The site on this Vibrio pseudoazurin poses a problem of mixed chemistry. Built mostly from loops, it sets methionines and other nonpolar side chains beside charged groups and exposed backbone. A binder has to cover the greasy patches without leaving polar atoms stripped of water and short of a partner.

Target sequence: MKKYLLLVSLLLQSTSLIAQEHKIKMLDFGKDGGMVFEPGFIAAEPGDKITFIPTTSGHFVRSSLVPNGATEWLSTMDEEYSITVEKEGVYVYYCPPHLSMAMLGVIQVGKASGKIQVTEKMKSFNRRQIMNKQRIWSYLEQVEWTEK

Starting design, a 73-residue minibinder: QSDLEEELKKLLKKLASMYKNGKASEKDLEELAEKLMKFKEKFSKGGPSPEAQKVLDKAFYILDKVVDKVFGQ

The predicted pose of the binder on its target:
């Protein structure tokens, strides 16, 4: 009886961290306006899967900023595209034909550092946007920074 | 739909000219972006031919290239 209870308790405690899948829709129109990834900000953990869903046509994904040692992203138009995020930090990505409309998003994977450096890089990136110029900042404000 | 496709082709030619000349104001590009978004909205509601969709996709691509050429640094 005690061995059976310990085995059951150990099995319940041995439910390891299970990698989660985060689905992000690529939309012409969403809650944040025109040309959006929805949700525009997500928090993920190392090992999680990110899947981009081409819900409306004409969209694909390219990384603008990835943590040191992380693989850069590039999908094809209207591709359902999946990646596994391993490196901790801030990822910024966009839809290339719609960058000027701020079709972009932010993913925090685990702990995020380098707020000043990320912010400065995103000021340069923000010059490519003629509409929705505040969108990148509204997503970056949701990052929980551990260090500058 | 045929009239929409012709209007869209005219916008594409205007964008291509701006790209070649490297000249466009931010206001002009914002107005063009808004026009392209209106086409996108119409197309999402059972839009025109696959050819029109390709022209619209190209117009967005060229708009991005104009913005990059004029404002990118």
């Amino acid at each position: 009886m005690k061995k059976y209870l310990l085995l059951v308790s150990l099995l319940l405690q041995s439910t390891s961290l299970i990698a989660q899948e985060h689905k992000i829709k690529m939309l012409d129109f969403g809650k944040d306006g025109g040309m959006v990834f929805e949700p525009g900000f997500i928090a993920a953990e190392p090992g999680d899967k990110i899947t981009f869903i081409p819900t409306t046509s004409g969209h694909f994904v390219r990384s603008s900023l990835v943590p040191n040692g992380a693989t850069e992203w590039l999908s094809t138009m209207d591709e359902e595209y999946s990646i596994t995020v391993e490196k901790e930090g801030v990822y910024v990505y966009y839809c290339p034909p719609h960058l000027s409309m701020a079709m972009l998003g932010v993913i925090q994977v685990g702990k995020a550092s380098g707020k000043i450096q990320v912010t400065e890089k995103m000021k340069s990136f923000n010059r490519r946007q003629i509409m929705n110029k505040q969108r990148i900042w509204s997503y970056l404000e949701q990052v929980e920074w551990t260090e500058k | 739909q045929s009239d929409l496709e012709e209007e869209l082709k005219k916008l594409l030619k205007k964008l291509a000219s701006m790209y070649k000349n490297g000249k466009a104001s931010e206001k002009d590009l914002e107005e063009l972006a808004e026009k392209l978004m209106k086409f996108k909205e119409k197309f999402s509601k059972g839009g025109p031919s696959p050819e029109a969709q390709k022209v619209l996709d190209k117009a967005f691509y060229i708009l991005d290239k104009v913005v990059d050429k004029v404002f990118g640094q």

All structures and binding effects here are computed, and none has been measured. The binder meets the target with its second helix (including positions 26 to 44) and its third (including 57 to 71). Every mutation is in the binder, and each variant is compared with the working design, the best so far.

What happens with Leu29 to Phe, where the leucine only grazes the target's Ile130?

Result: Predicted affinity decreases. The ring packs against the target's Ser100, Ile130 and Met131, but the binder's Asp68 stops packing on target Arg128. The added bulk may shift how the helices sit.

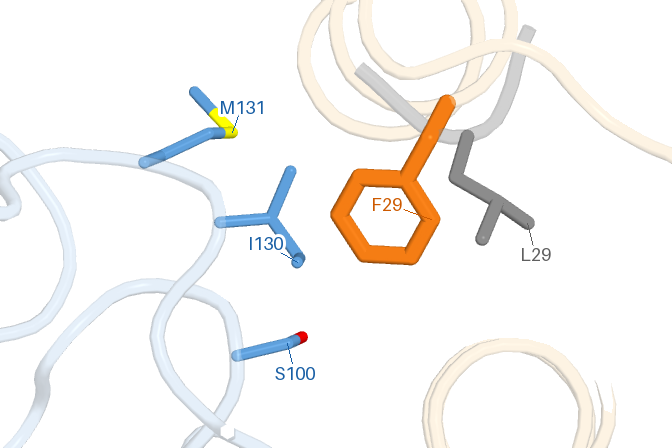
Leu29 to Phe beside target Ser100, Ile130 and Met131, with the old side chain gray, the new one orange and target residues blue. In every panel, a dashed line is a polar contact in that particular model; some don't hold up in repeat predictions, and the text doesn't count them.

How does Leu29 to Ala fare with Lys40 to Gln and Glu41 to Val? On the target, Lys40 packs on Asp28 and Met35, forms a salt bridge with Asp28 and hydrogen-bonds to the Ser57 backbone. Glu41 rests on target Phe29, and Leu29 grazes Ile130.

Result: The variant comes out behind in the prediction. Gln40 keeps the packing without the polar links, Val41 hardly reaches target Phe29, and Ala29 still grazes Ile130. Either the lost bonds or the thinner packing could be responsible.

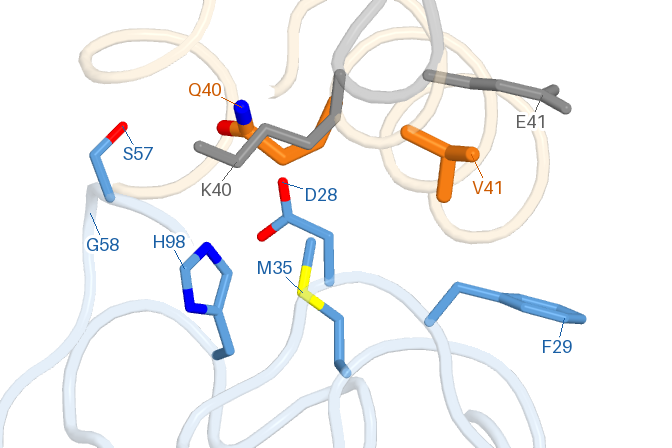
Lys40 to Gln and Glu41 to Val near target Asp28, Phe29, Met35 and Ser57.

What about Lys40 to Val, Glu41 to Val and Phe60 to Met? Lys40 and Glu41 hold the contacts just described, while Phe60 lies against the target's Met35, His98 and Met101.

Result: The modelled interaction gets weaker. All the new side chains keep the old packing partners, but Val40 cannot make lysine's polar links. Flexible methionine may also fill its space less well than a rigid ring.

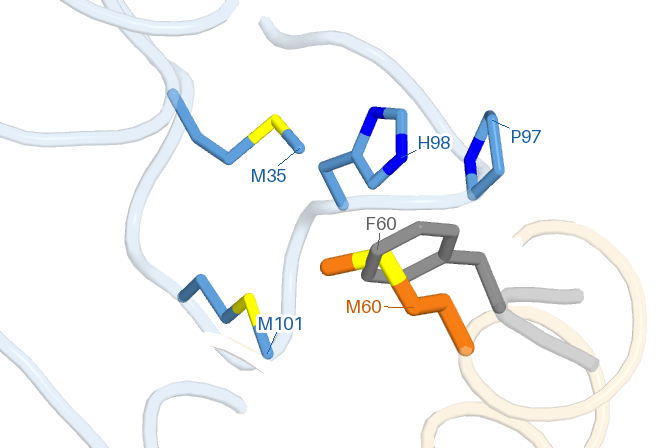
Phe60 to Met among target Met35, His98 and Met101.

What follows from Ala33 to Phe, Glu41 to Arg and Ser44 to Met? The original residues pack on target Met131, pack on Phe29 and brush Asp28, respectively.

Result: The predicted loss is large. Phe33 reaches the target's Ser100, Met101 and Met131, and Arg41 and Met44 both lie on its Phe29. The binder's Val67 loses its packing on target Arg128, so crowding may be displacing the third helix.

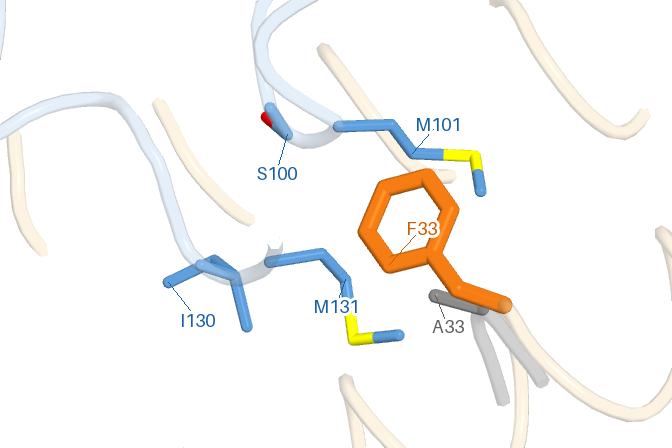
Ala33 to Phe near target Ser100, Met101 and Met131.

What is the effect of Glu30 to Lys, Val67 to Met and Phe71 to Trp? Glu30 packs on target Ile130, Val67 sits against Ser100, Arg128 and Ile130, and Phe71 skims Arg127.

Result: This is a poorer predicted binder. Lys30 and Trp71 touch what their predecessors did, while Met67 loses target Ser100 and the binder's Glu26 loses its salt bridge to target Lys133. No single mutation can be blamed.

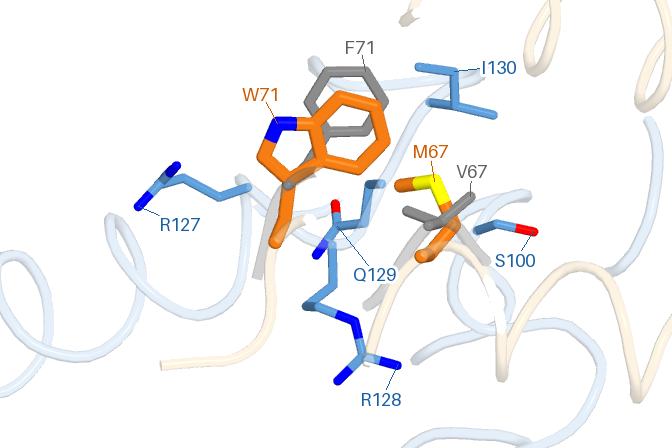
Val67 to Met and Phe71 to Trp near target Ser100, Arg127, Arg128 and Ile130.

How does Asp64 to Gln fare, given that the aspartate forms a salt bridge with the target's Arg128?

Result: Predicted affinity increases, and this becomes the working design. Gln64 hydrogen-bonds to the target backbone at Leu99, Ser100 and Arg128 and to the Ser100 side chain, and packs on Leu99 and Ser100. Glutamine is longer than aspartate and can both donate and accept hydrogen bonds. That fit apparently outweighs losing this salt bridge and the one between binder Glu26 and target Lys133.

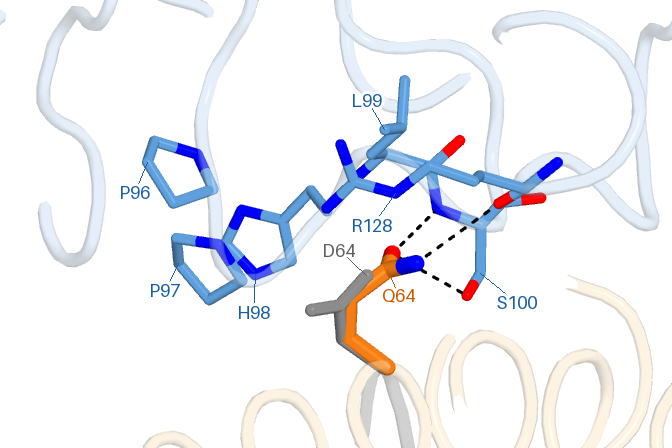
Asp64 to Gln beside target Leu99, Ser100 and Arg128.

What does Asp57 to Asn do, where the aspartate lightly touches the target's Gly58 and Met77?

Result: The prediction is essentially unchanged, and the mutation is not kept. Asn57 just brushes target Met77, suggesting that charge matters little at this edge.

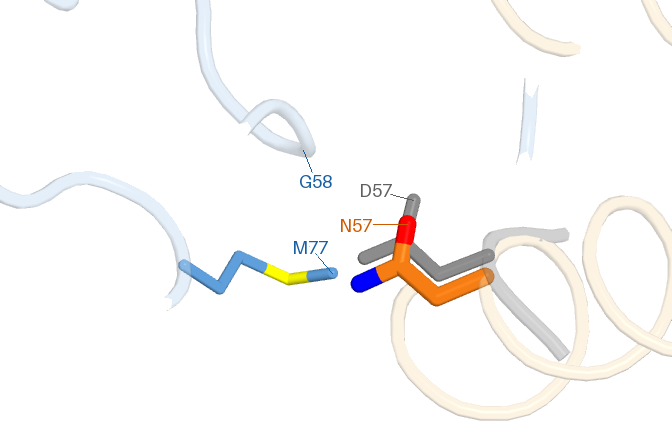
Asp57 to Asn near target Gly58 and Met77.

How do Glu41 to Lys, Phe60 to His and Val67 to Met act together? Glu41 lies on target Phe29, Phe60 on Met35, His98 and Met101, and Val67 now on Arg128 and Ile130.

Result: The variant falls far behind in the prediction. Lys41 stays on target Phe29, His60 trades Met35 for Pro97 and hydrogen-bonds to His98, and Met67 adds Ser100 and Gln129. The binder's Gln64 loses its bonds to the target's Leu99 backbone and Ser100 side chain. Both that disruption and a polar ring in a greasy spot are plausible costs.

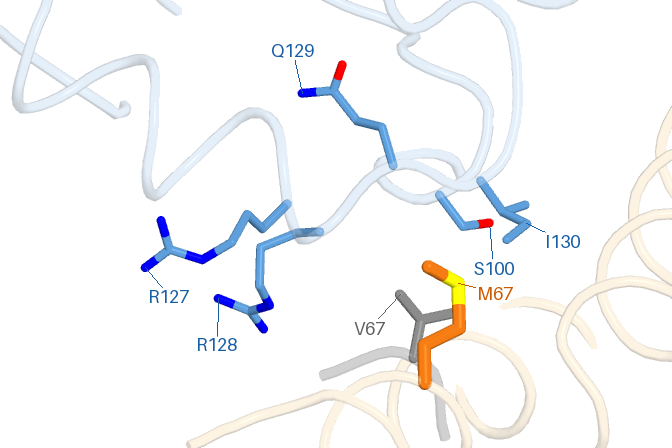
Val67 to Met against target Ser100, Arg128, Gln129 and Ile130.

What happens with Ala33 to Gly, which removes a methyl group packed on the target's Met131?

Result: Predicted affinity holds about level, and alanine stays. Gly33 makes only glancing contact with target Met101 and Met131, so the methyl seems to contribute little.

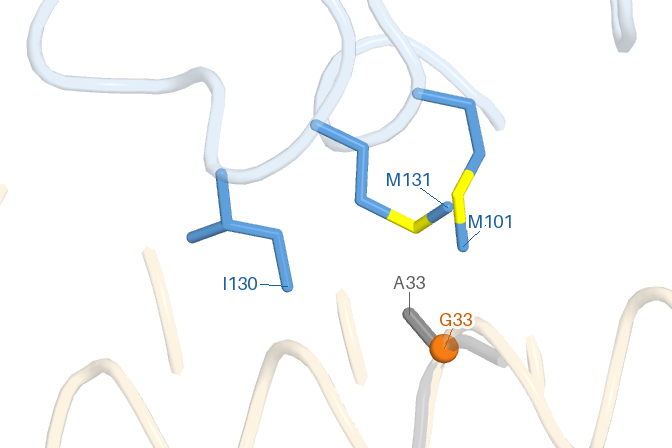
Ala33 to Gly near target Met101 and Met131.

And Val67 to Thr, at a position packed against the target's Arg128 and Ile130?

Result: There is no clear predicted change, so valine remains. Threonine has a similar shape, keeps that packing and hydrogen-bonds to target Ser100. The new bond may only repay the cost of taking a hydroxyl out of water.

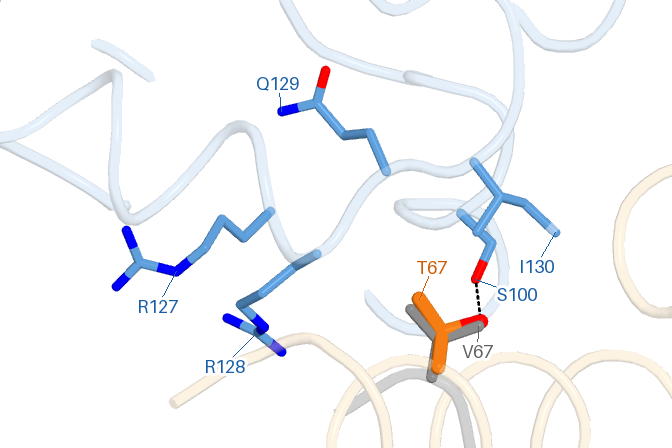
Val67 to Thr beside target Ser100, Arg128 and Ile130.

What comes of Glu30 to Asp, shortening a side chain that rests on the target's Ile130?

Result: The modelled interaction is about as strong as before, and the mutation is set aside. Asp30 only skims target Ile130 and Met131, which suggests that this packing is dispensable.

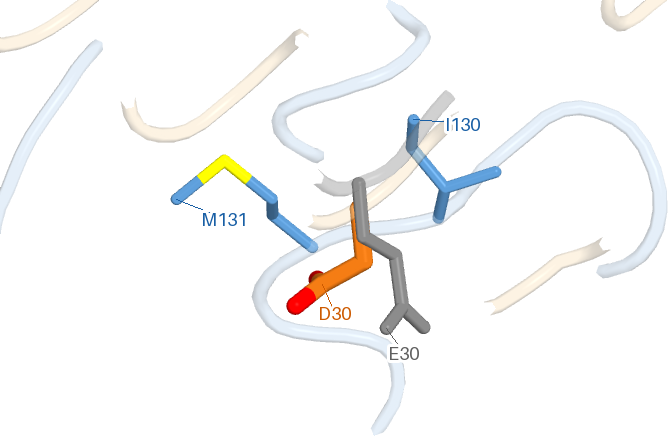
Glu30 to Asp near target Ile130 and Met131.

How does Ala33 to Tyr fare with Glu41 to Val and Asp57 to Ser? Ala33 packs on target Met131 and Glu41 on Phe29, while Asp57 brushes Gly58 and Met77.

Result: Predicted affinity drops. Tyr33 packs on target Met101 instead of Met131, Val41 keeps Phe29, and Ser57 grazes Met77. The binder's Gln64 loses its bond to the target's Ser100 side chain, perhaps because a ring at position 33 alters the fit.

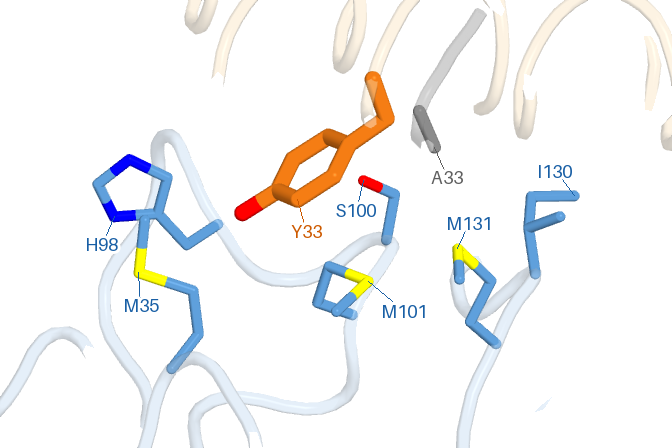
Ala33 to Tyr near target Met101 and Met131.

What about Lys35 to Arg, Met37 to Ile and Gln64 to Asp? Lys35 has no lasting contact, Met37 packs on the target's Phe29 and Met35, and Gln64 bonds to its Leu99, Ser100 and Arg128.

Result: The combination is a predicted loss. Arg35 makes no lasting contact either, and Ile37 adds target Met101 and Met131. Asp64 packs on Pro97 and regains the Arg128 salt bridge, but the backbone bonds vanish. Since this reverses the earlier gain, position 64 is the likeliest cause.

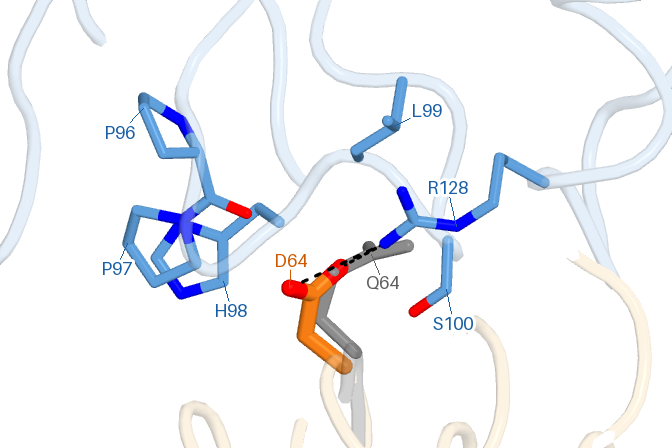
Gln64 to Asp near target Pro97, Leu99, Ser100 and Arg128.

What follows from Asp57 to Ser, Tyr61 to Leu and Gln64 to Ile? Asp57 skims target Gly58 and Met77, Tyr61 skims Pro97, and Gln64 holds its hydrogen-bond network.

Result: The modelled interaction gets much weaker. The binder's Ser57 has no steady contact, Leu61 packs on target Pro97, and Phe60 loses target Met35. Ile64 covers the target's Leu99, Ser100 and Arg128 but cannot hydrogen-bond with its side chain, probably leaving polar groups there unsatisfied.

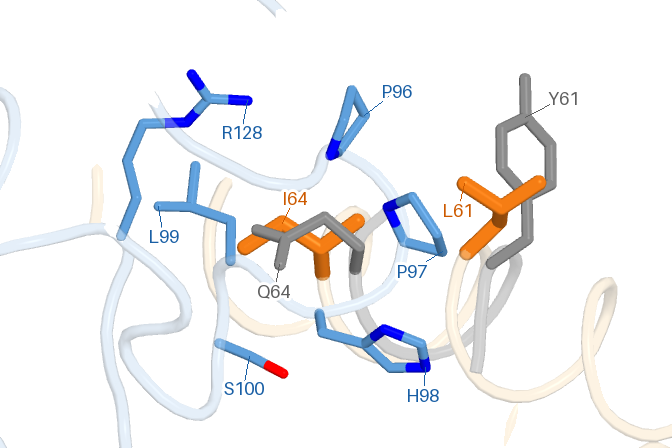
Gln64 to Ile and Tyr61 to Leu near target Pro97, Leu99, Ser100 and Arg128.

How do Leu63 to Val, Gln64 to Arg and Phe71 to Leu fare? Leu63 lightly touches target Ser100, Met101 and Ile130, Gln64 bonds to Leu99, Ser100 and Arg128, and Phe71 grazes Arg127.

Result: The variant is a poorer predicted binder. Val63 and Leu71 make only faint contacts. Arg64 packs on target Leu99 and bonds to the Pro96 backbone, but it gives up glutamine's network and sits near the target's Arg128, where like charges probably repel.

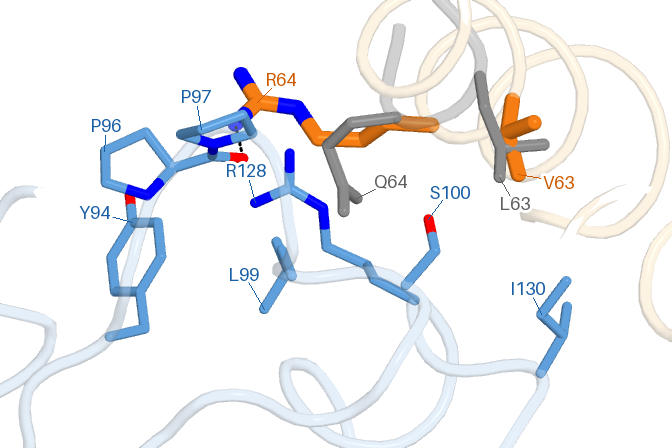
Gln64 to Arg and Leu63 to Val near target Pro96, Leu99, Ser100 and Arg128.

What is the effect of Lys40 to Ile, Val67 to Thr and Asp68 to Trp? Lys40 has its links to target Asp28, Met35 and Ser57, Val67 packs on Arg128 and Ile130, and Asp68 forms a salt bridge with Arg128.

Result: Predicted affinity decreases sharply. Ile40 packs on the target's Asp28 and Phe29, Thr67 on Ser100 and Arg128, and Trp68 on Arg128. Both salt bridges disappear, along with part of the binder's Gln64 network. Thr67 was neutral alone, so suspicion falls on the other mutations.

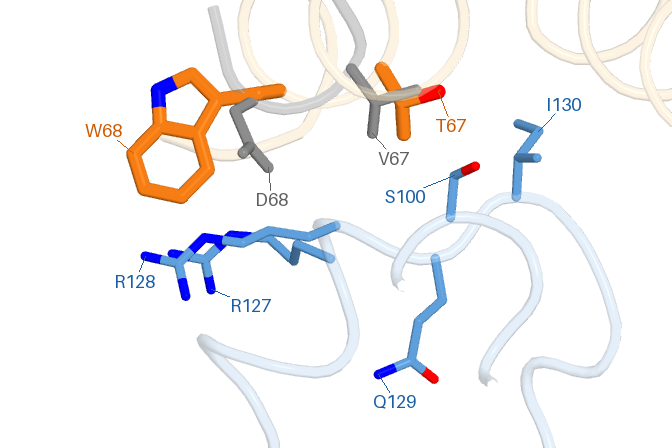
Val67 to Thr and Asp68 to Trp near target Ser100 and Arg128.

What happens with Glu30 to Lys, Lys40 to Gln and Tyr61 to Ile? Glu30 rests on target Ile130, Lys40 engages Asp28, Met35 and the Ser57 backbone, and Tyr61 grazes Pro97.

Result: The variant comes out ahead in the prediction and becomes the working design. Lys30 and Ile61 keep the old contacts, and Gln40 retains the packing without the polar links. Elsewhere, the binder's Leu29, Ala33 and Met37 gain packing on target Ile130, Met101 and Gly34, respectively, hinting at a closer fit of the second helix. Lys30 and Gln40 each appeared in a losing combination earlier, and no mutation can be credited alone.

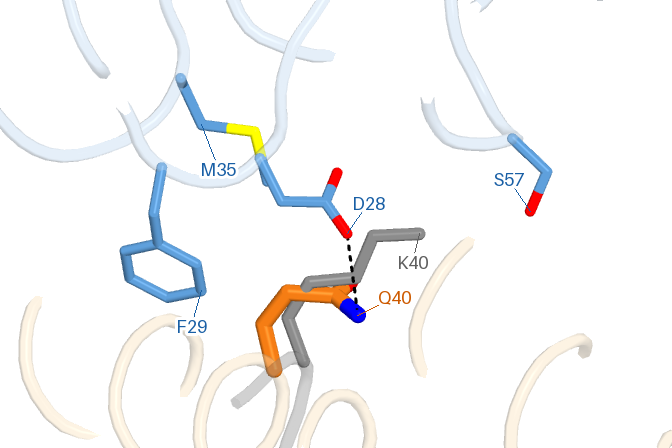
Lys40 to Gln near target Asp28, Met35 and Ser57.

The best design overall carries Glu30 to Lys, Lys40 to Gln, Tyr61 to Ile and Asp64 to Gln. It is a far better predicted binder than the start, and its interface is modelled with confidence.

Final sequence: QSDLEEELKKLLKKLASMYKNGKASEKDLKELAEKLMKFQEKFSKGGPSPEAQKVLDKAFIILQKVVDKVFGQ

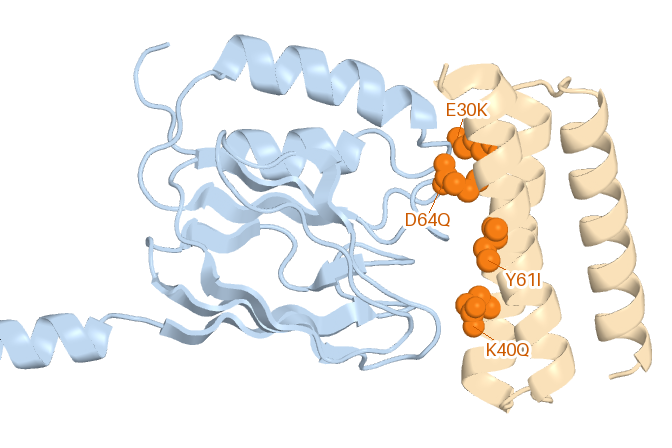
The final complex, with the target pale blue, the binder pale orange and the side chains that differ from the start as orange spheres.

The predictions most clearly favor glutamine at binder position 64, a neutral donor and acceptor for the target's Leu99, Ser100 and Arg128. Around it, they favor valine or similarly shaped threonine at 67 and an aspartate at 68 to pair with Arg128. Nonpolar packing comes from the binder's Met37 and Phe60 on the target's methionine-rich patch, with a small residue at 33. Glutamine at 40 and glutamate at 41 cover target Asp28 and Phe29 in the best design, which manages without a salt bridge at 40, while positions 30 and 57 tolerate conservative changes.

The predictions argue against phenylalanine at 29 and aspartate at 64. On evidence from combined mutations only, they also disfavor isoleucine or arginine at 64, aromatic rings at 33, methionine at 67, tryptophan at 68 and replacing Phe60. Added contacts often accompany a predicted loss here, especially when the hydrogen bonds at position 64 are disturbed.